The target was an N-acetyltransferase from Pseudoalteromonas.

Target sequence: MEVPNILTERLLLRQLTAKDATEKYLSWFSDASKNQFIAYKAEQLSSLIDYIEEKNTSRNSMFWGIFCKKTEEHIGNFKFEPIDWSDNEAALGILIGEAQWRGKSLAKEVINACFTYIYEQHSINVIRLGVDKNNTAALKAYEKIGFIRYDLDEVKDDNYITMKLTKES

Starting binder: MSRFVYARLRVSRRGRLTLLEVVEPRDARRTLRRAPDWSDWEFEPGEPGERWVFGPRWLLRRLPR

Folding the sequences together gives this model.
């Protein structure tokens, strides 16, 4: 669905378009799956355009590119997906694709801005994420932001810890 | 007052930002119902024009008017 431009101290968050489907952006998926998908680079670029369009048109998804405000460099992405409109909850995903931008508290800056937006504009007051149980750095970072661990009612992946953050009015 | 606000900005040809208007989020549900579609306000590098942004009040208040 449509999302606003969000301006923070260091960042611009904006909707992506087909023009943003670059080899640089595509390369971030290679880091997660380097062993198997390198051979399909050109086909993966068109799939990236389709991904952007799907996220922009889905009523259960809000999708931003993360850009450096000073240089206009595309450095990562953020999404709410799925959004539970009936329970006022959303799952989030964040990717800092460029290594030089990791470990700079960018996730905190992005999460705080996007959560404030979805809360103020759409009354979504709970956001959720999953994190690999062995990723202790990410666990500590999310706890410092204010995320708390919780259990889902349904069966979940034993390798992931589920965390949530709640806004109170 | 909300920690974050909506702001209408002018972007110059050289990328300078000028603050034109600030709207509180509470008021935005009424006011922005009539605002231009956000998809029409693409934030493209190097293009002059006006943009709506959401962001921290302390940051946006530092912009020149």
């Amino acid at each position: 669905m449509e999302v606003p431009n969000i301006l923070t101290e260091r960042l611009l968050l904006r909707q992506l378009t087909a023009k943003d489907a670059t080899e640089k952006y595509l390369s971030w998926f290679s880091d997660a799956s380097k062993n198997q998908f390198i051979a399909y680079k050109a086909e993966q670029l068109s799939s990236l355009i389709d991904y952007i369009e799907e996220k922009n048109t889905s009523r259960n998804s809000m999708f931003w590119g993360i850009f450096c405000k000073k240089t206009e460099e595309h450095i990562g992405n953020f999404k709410f997906e799925p959004i539970d409109w009936s329970d006022n909850e959303a799952a989030l995903g964040i990717l800092i694709g460029e290594a030089q931008w990791r470990g700079k508290s960018l996730a905190k800056e992005v999460i705080n801005a996007c959560f404030t937006y979805i809360y103020e504009q759409h009354s979504i007051n709970v956001i959720r994420l999953g994190v690999d149980k062995n990723n202790t750095a990410a666990l500590k970072a999310y706890e410092k932001i204010g995320f708390i661990r919780y259990d889902l009612d349904e069966v979940k992946d034993d390798n992931y810890i589920t965390m949530k953050l709640t806004k109170e009015s | 007052m909300s920690r974050f606000v909506y702001a209408r900005l002018r972007v110059s040809r050289r990328g300078r930002l000028t603050l034109l208007e600030v709207v509180e989020p509470r008021d935005a549900r009424r006011t922005l119902r009539r605002a231009p579609d956000w998809s029409d306000w693409e934030f493209e590098p190097g293009e002059p024009g006006e943009r709506w942004v959401f962001g921290p009040r302390w940051l946006l208040r530092r912009l020149p008017r």

Every structure and every effect on binding described here was predicted computationally rather than measured.

## Design 1

The binder received E to R at position 44 and F to Y at position 54. E44 had grazed target K19, while F54 had paired its backbone with target N5 and L7 and packed against I6, T116 and Y117.

Predicted binding was stronger, and both mutations were kept. Y54 preserved those contacts, and R44 had no steady partner. Binder S39 gained packing on target E2 and binder D40 a backbone hydrogen bond to target N5, though some packing was lost elsewhere. A better-seated loop may explain the gain.

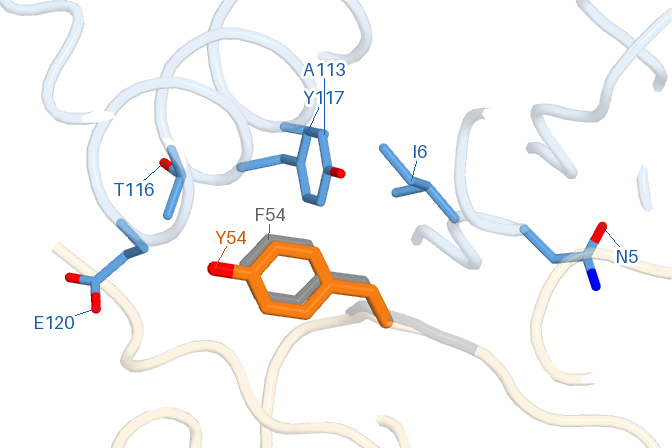
F to Y at position 54, with the old side chain gray, the new one orange, and target residues including I6, T116 and Y117 blue. Only one of the repeated predictions is pictured each time, with dashes for its possible hydrogen bonds; the text counts only contacts that most of the models share.

## Design 2

The mutations were Y to N at position 6 and D to T at position 40. Y6 had rested against target Q121, and D40 had made the backbone hydrogen bond to target N5.

The modelled interface deteriorated, so design 1 remained the best so far. Neither new residue held a contact, and binder S39, W41 and V53 lost packing on target E2, R14 and L7, respectively. Asparagine may have been too short, or branched threonine may have disturbed the loop.

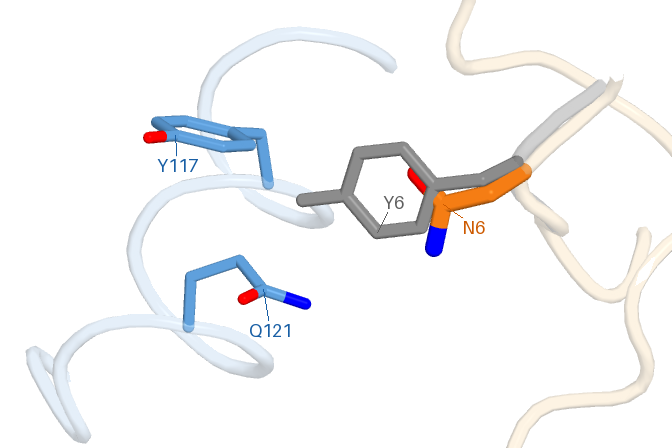
Y to N at position 6, beside target Y117 and Q121.

## Design 3

Y to I at position 6 was paired with W to E at position 41. Y6 had touched target Q121, and the loop residue W41 had covered target N5, L12 and R14.

Predicted binding was far weaker, and the pair was dropped. The binder could not be placed reliably. Glutamate could in principle pair with target R14, but probably could not replace a broad ring over L12.

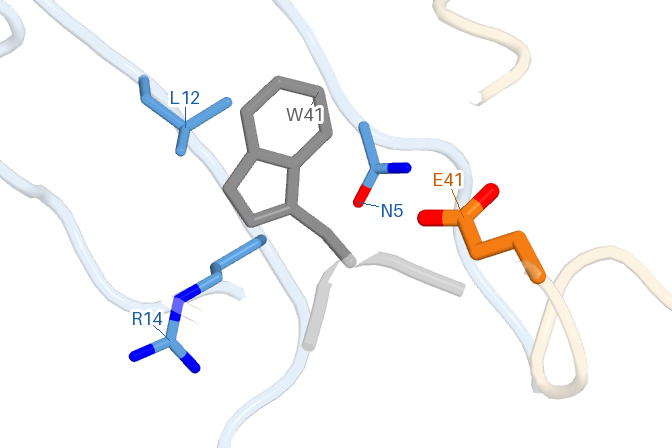
W to E at position 41, overlaid on the earlier pose near target N5, L12 and R14.

## Design 4

This design combined P to T at position 25, S to L at position 39, Y to M at position 54 and P to I at position 56. P25 and P56 had brushed target E120 and L7, respectively. S39 had hydrogen-bonded to target E2, and Y54 had lain against target I6, T116 and Y117.

The set was predicted to be strongly deleterious and was discarded. No dependable pose emerged. Losing the aromatic ring was a plausible cause, as was replacing prolines that may have shaped the backbone.

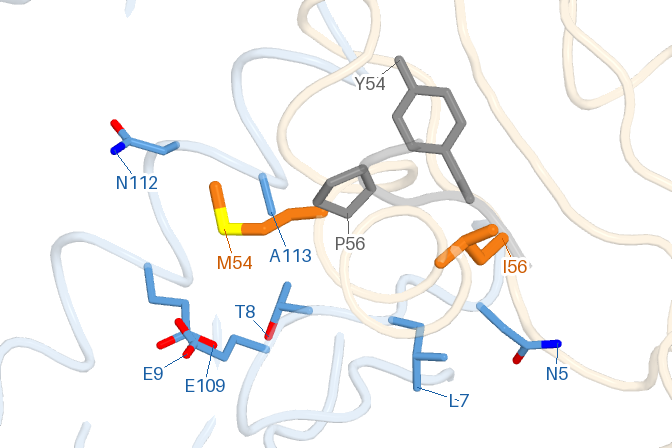
Y to M at position 54 and P to I at position 56, overlaid on the earlier pose near target N5, L7, T8 and A113.

## Design 5

The binder's third strand received Y to I at position 54 and G to L at position 55. Y54 had paired with the backbone of target N5 and L7, and G55 had just reached L7.

The modelled interface deteriorated sharply, leaving design 1 in place. The binding geometry was uncertain. Isoleucine may have covered the target helix poorly, and leucine may have crowded the paired strands.

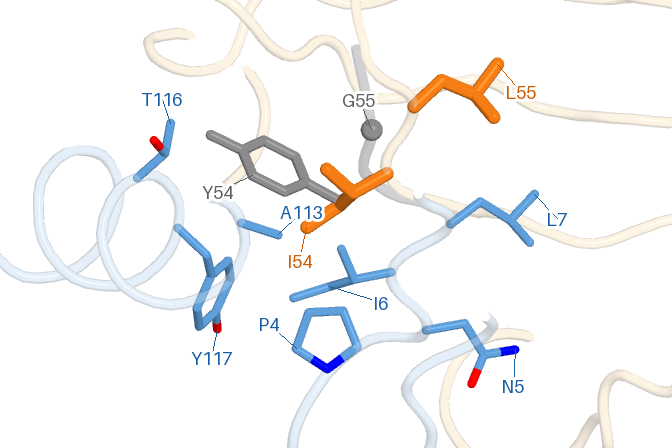
Y to I at position 54 and G to L at position 55, with target I6, L7, T116 and Y117.

## Design 6

The mutations were F to L at position 4, L to Y at position 17, Y to H at position 54 and L to N at position 59. F4 had packed against target A113 and T116, and Y54 against target I6, T116 and Y117. L17 had grazed target L7, while L59 had covered target L7, T8 and E9.

Predicted binding was much weaker, and none was retained. Without a trustworthy pose, reduced hydrophobic cover over the target helix was only a possible explanation.

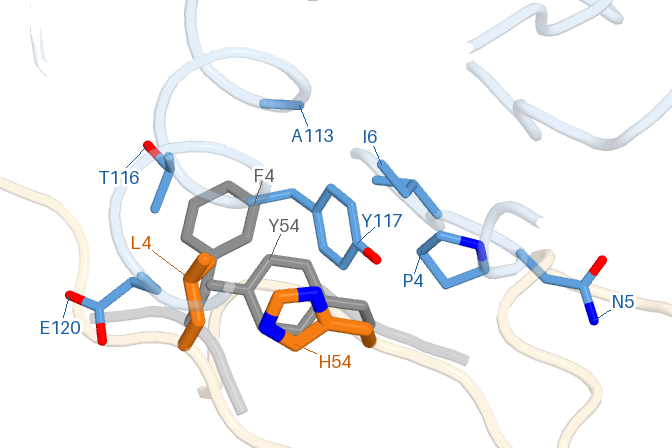
Y to H at position 54 and F to L at position 4, overlaid on the earlier pose near target A113, T116 and Y117.

## Design 7

The binder loop received W to H at position 41, E to A at position 42 and F to W at position 43, alongside Y to F at position 54 in the strand. W41 had covered target N5, L12 and R14, E42 had skimmed target K19, and F43 had lacked a steady partner. Y54 had packed against target I6, T116 and Y117.

The modelled interface improved, making this the best design so far. W43 took over the packing on target N5, L12 and R14, and both it and H41 made backbone hydrogen bonds to N5. A42 grazed target N5, and F54 kept the strand pairing. Tryptophan, whose flat ring suits leucine and arginine neighbours, may have fitted better from position 43, though its effect was not isolated.

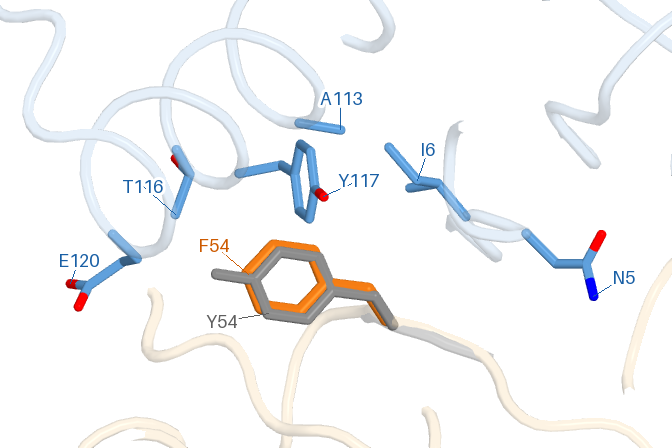
Y to F at position 54, with target N5, I6, T116 and Y117.

## Design 8

L to Y at position 9 came with F to M at position 54. L9 had lightly touched target L7, and F54 had packed against target T116 and Y117.

The pair was predicted to be highly deleterious and was set aside. As in design 4, methionine at position 54 coincided with an unresolved pose. This suggested that a flexible hydrophobic chain could not replace the ring, although other mutations were present both times.

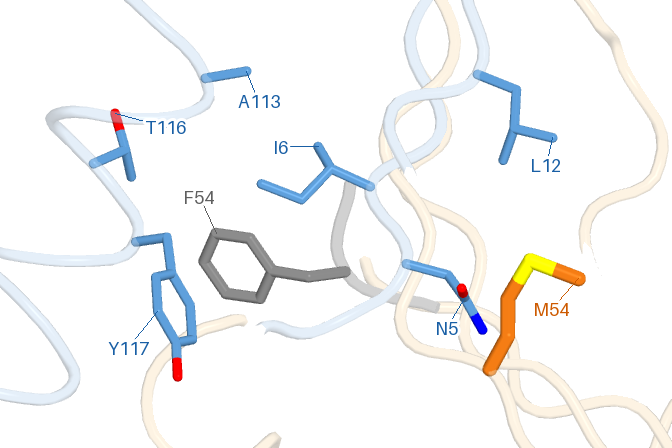
F to M at position 54, overlaid on the earlier pose near target I6, T116 and Y117.

## Design 9

This design carried P to Y at position 25 and V to N at position 53. P25 had grazed target E120 from the binder's first helix, and V53 had packed against target N5 and L7.

Predicted binding was far weaker, so design 7 stood. No reliable complex was obtained. Valine favors strands and suits a leucine neighbour, so polar asparagine may have cost both backbone shape and packing.

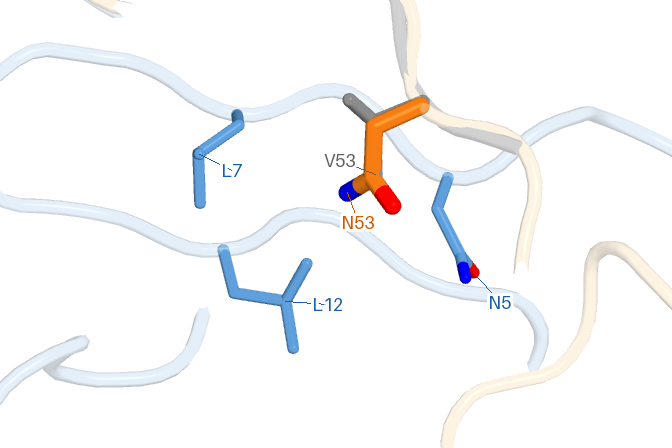
V to N at position 53, with target N5, L7 and L12.

## Design 10

The mutations were V to R at position 11, V to R at position 23, W to F at position 43 and F to Y at position 54. Neither valine had held a target contact. W43 had covered target N5, L12 and R14, and F54 had lain against target T116 and Y117.

The modelled interface deteriorated greatly, and the set was dropped. The pose shifted, and although R11 formed a salt bridge with target E72, R23 found no partner and F43 retained only target L12. Y54 kept the strand pairing. Since tyrosine had been tolerated in design 1, the smaller ring at position 43 or the added charges seemed likelier causes.

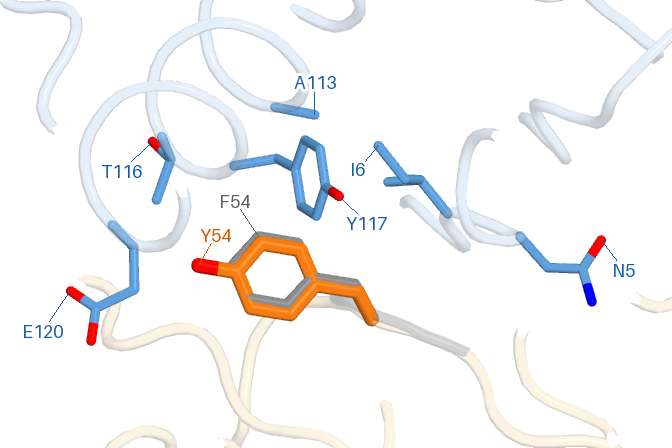
F to Y at position 54, with target I6, T116, Y117 and E120.

## Design 11

D to R at position 40 was combined with L to A at position 59. D40 had by then no lasting target contact, and L59, in the binder's second helix, had packed against target T8 and E9.

The pair was predicted to be beneficial and was carried forward. R40 had no steady partner, and A59 only grazed target T8 and E9. However, binder L17 now packed against target L7, binder P56 met target T8, and binder W38 hydrogen-bonded to target Y117. The smaller alanine may have let the binder settle closer, though the charge reversal could also have contributed.

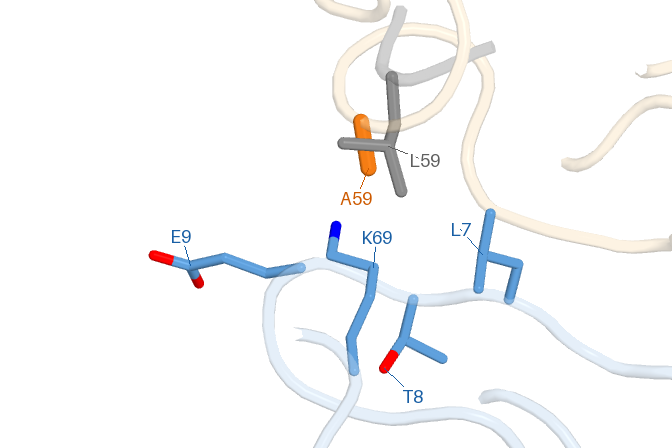
L to A at position 59, with target L7, T8, E9 and K69.

## Design 12

The mutations were S to A at position 39 and G to I at position 55. S39 had lightly touched target E2, and G55 target L7.

Predicted binding was much weaker than for design 11, which was retained. A39 had no stable contact. I55 packed against target L7, but the contacts newly gained by binder L17, W38 and P56 disappeared. Its bulk probably acted as a wedge.

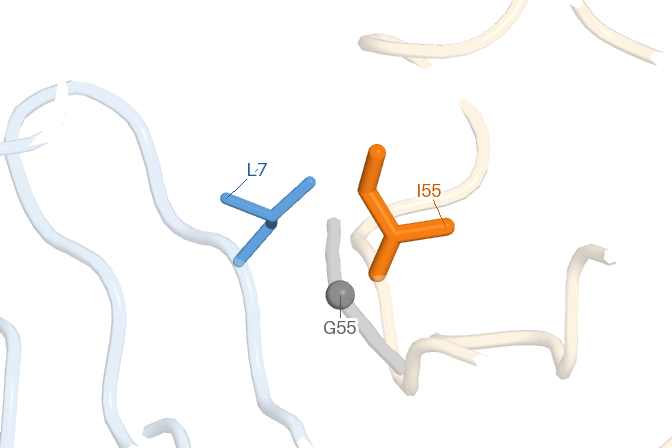
G to I at position 55, beside target L7.

## Design 13

This design combined Y to F at position 6, P to E at position 25, W to F at position 43 and F to Y at position 54. Y6 had skimmed target Y117 and Q121, and P25 target E120. W43 had covered target N5, L12 and R14, and F54 target I6, T116 and Y117.

The modelled interface deteriorated severely, and nothing was kept. F6 packed against target Q121, E25 had no steady partner, and F43 traded packing on target R14 for a backbone hydrogen bond. Y54 hydrogen-bonded to target E120 but left T116, while binder W38 lost target V3 and Y117. The new polar contacts apparently did not repay these losses.

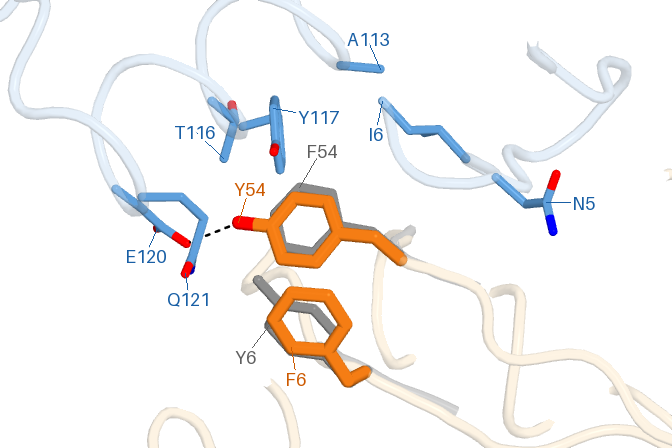
F to Y at position 54 and Y to F at position 6, with target T116, Y117, E120 and Q121.

## Design 14

F to S at position 4 accompanied V to N at position 53. F4 had rested on target A113 and T116, and V53 on target N5 and L7.

The mutations were predicted to be strongly deleterious and were discarded. The binder's placement was uncertain. Both put polar groups at hydrophobic contacts, and the similar result in design 9 suggested that N53 was partly responsible.

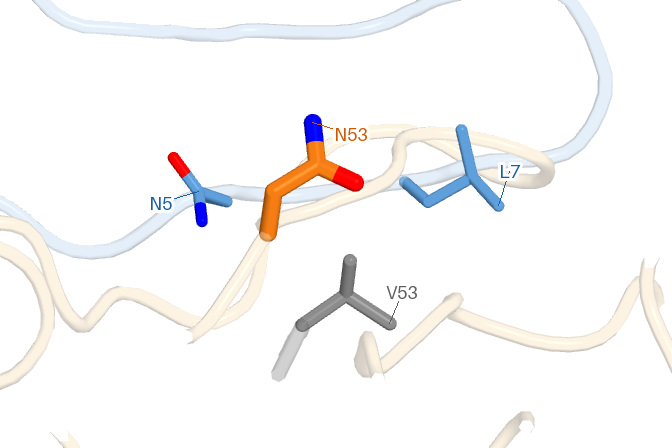
V to N at position 53, overlaid on the earlier pose near target N5 and L7.

## Design 15

The mutations were L to W at position 9, W to V at position 38, P to Y at position 56 and A to K at position 59. W38 had spanned target E2, V3 and P4, with hydrogen bonds to E2 and Y117. P56 had packed against target T8, L9 had grazed target L7, and A59 had brushed target T8 and E9.

Predicted binding was far weaker, so design 11 stayed. No credible pose was found. Valine probably could not match tryptophan's reach, and the larger residues may have crowded the target around L7 and T8.

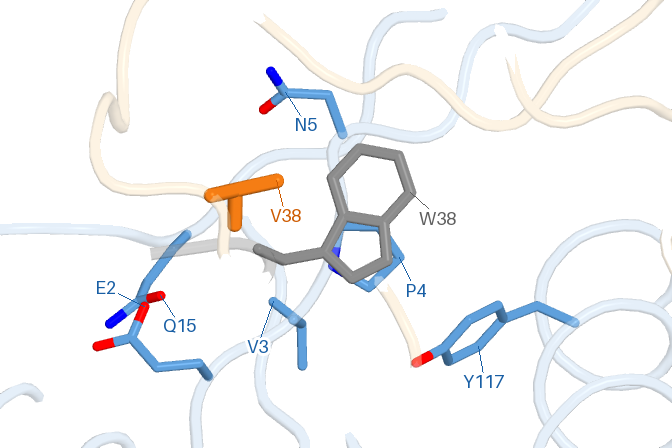
W to V at position 38, with target E2, V3, P4 and Y117.

## Design 16

L to F at position 17 was paired with D to P at position 37. L17 had packed against target L7, and D37 had sat near the similarly charged target E2.

The modelled interface deteriorated markedly, and the pair was dropped. Neither new residue held a contact, and binder W38 lost target V3 and Y117, although binder A59 and P64 gained packing on target T8 and K69, respectively. Proline removed a likely repulsion but may have distorted the loop, and phenylalanine may have fitted poorly beside target L7.

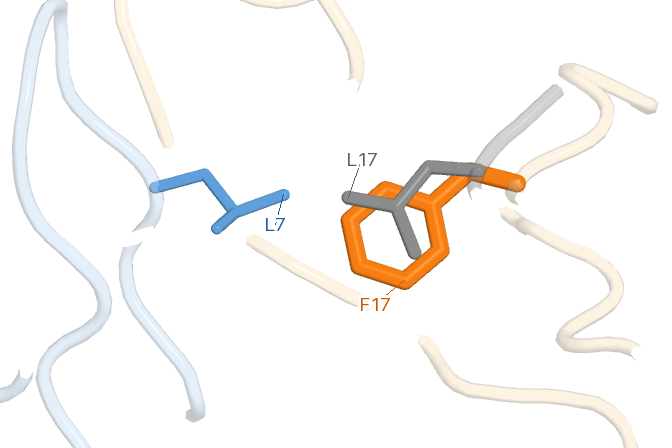
L to F at position 17, beside target L7.

## The final design

Design 11 was the best overall, with far stronger predicted binding than the start and a confidently modelled interface. It differed from the starting binder by R40, H41, A42, W43, R44 and A59.

Final binder: MSRFVYARLRVSRRGRLTLLEVVEPRDARRTLRRAPDWSRHAWRPGEPGERWVFGPRWALRRLPR

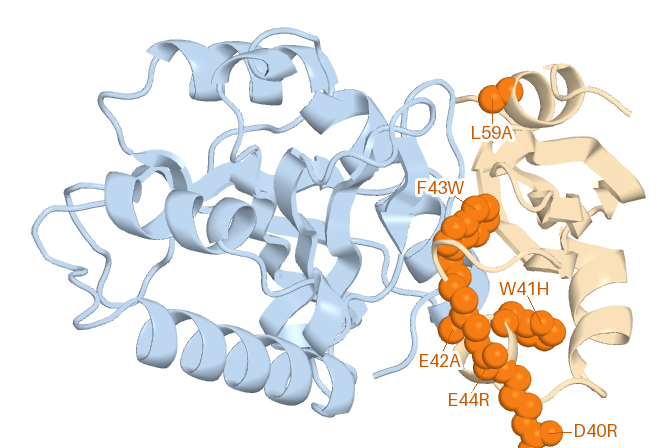
The final complex, with the target pale blue, the binder pale orange, and side chains that differ from the start as orange spheres.

The predictions favored a binder strand paired with the backbone of target N5 and L7, carrying valine at position 53 and phenylalanine at position 54 against target I6, T116 and Y117. Tyrosine also served at position 54 in one context. Around this core, they favored binder F4 on target A113 and T116, binder L17 on target L7, and loop tryptophans at position 38, over target E2 to P4, and position 43, over target N5, L12 and R14. Compact binder residues G55, P56 and A59 suited the stretch from target L7 to E9.

Because mutations always came in groups, these preferences remained inferences. The predictions argued against polar residues at binder positions 4 and 53, methionine, isoleucine or histidine at 54, bulk at 55, smaller side chains at 38 and 43, and new salt bridges or hydrogen bonds gained at the expense of packing.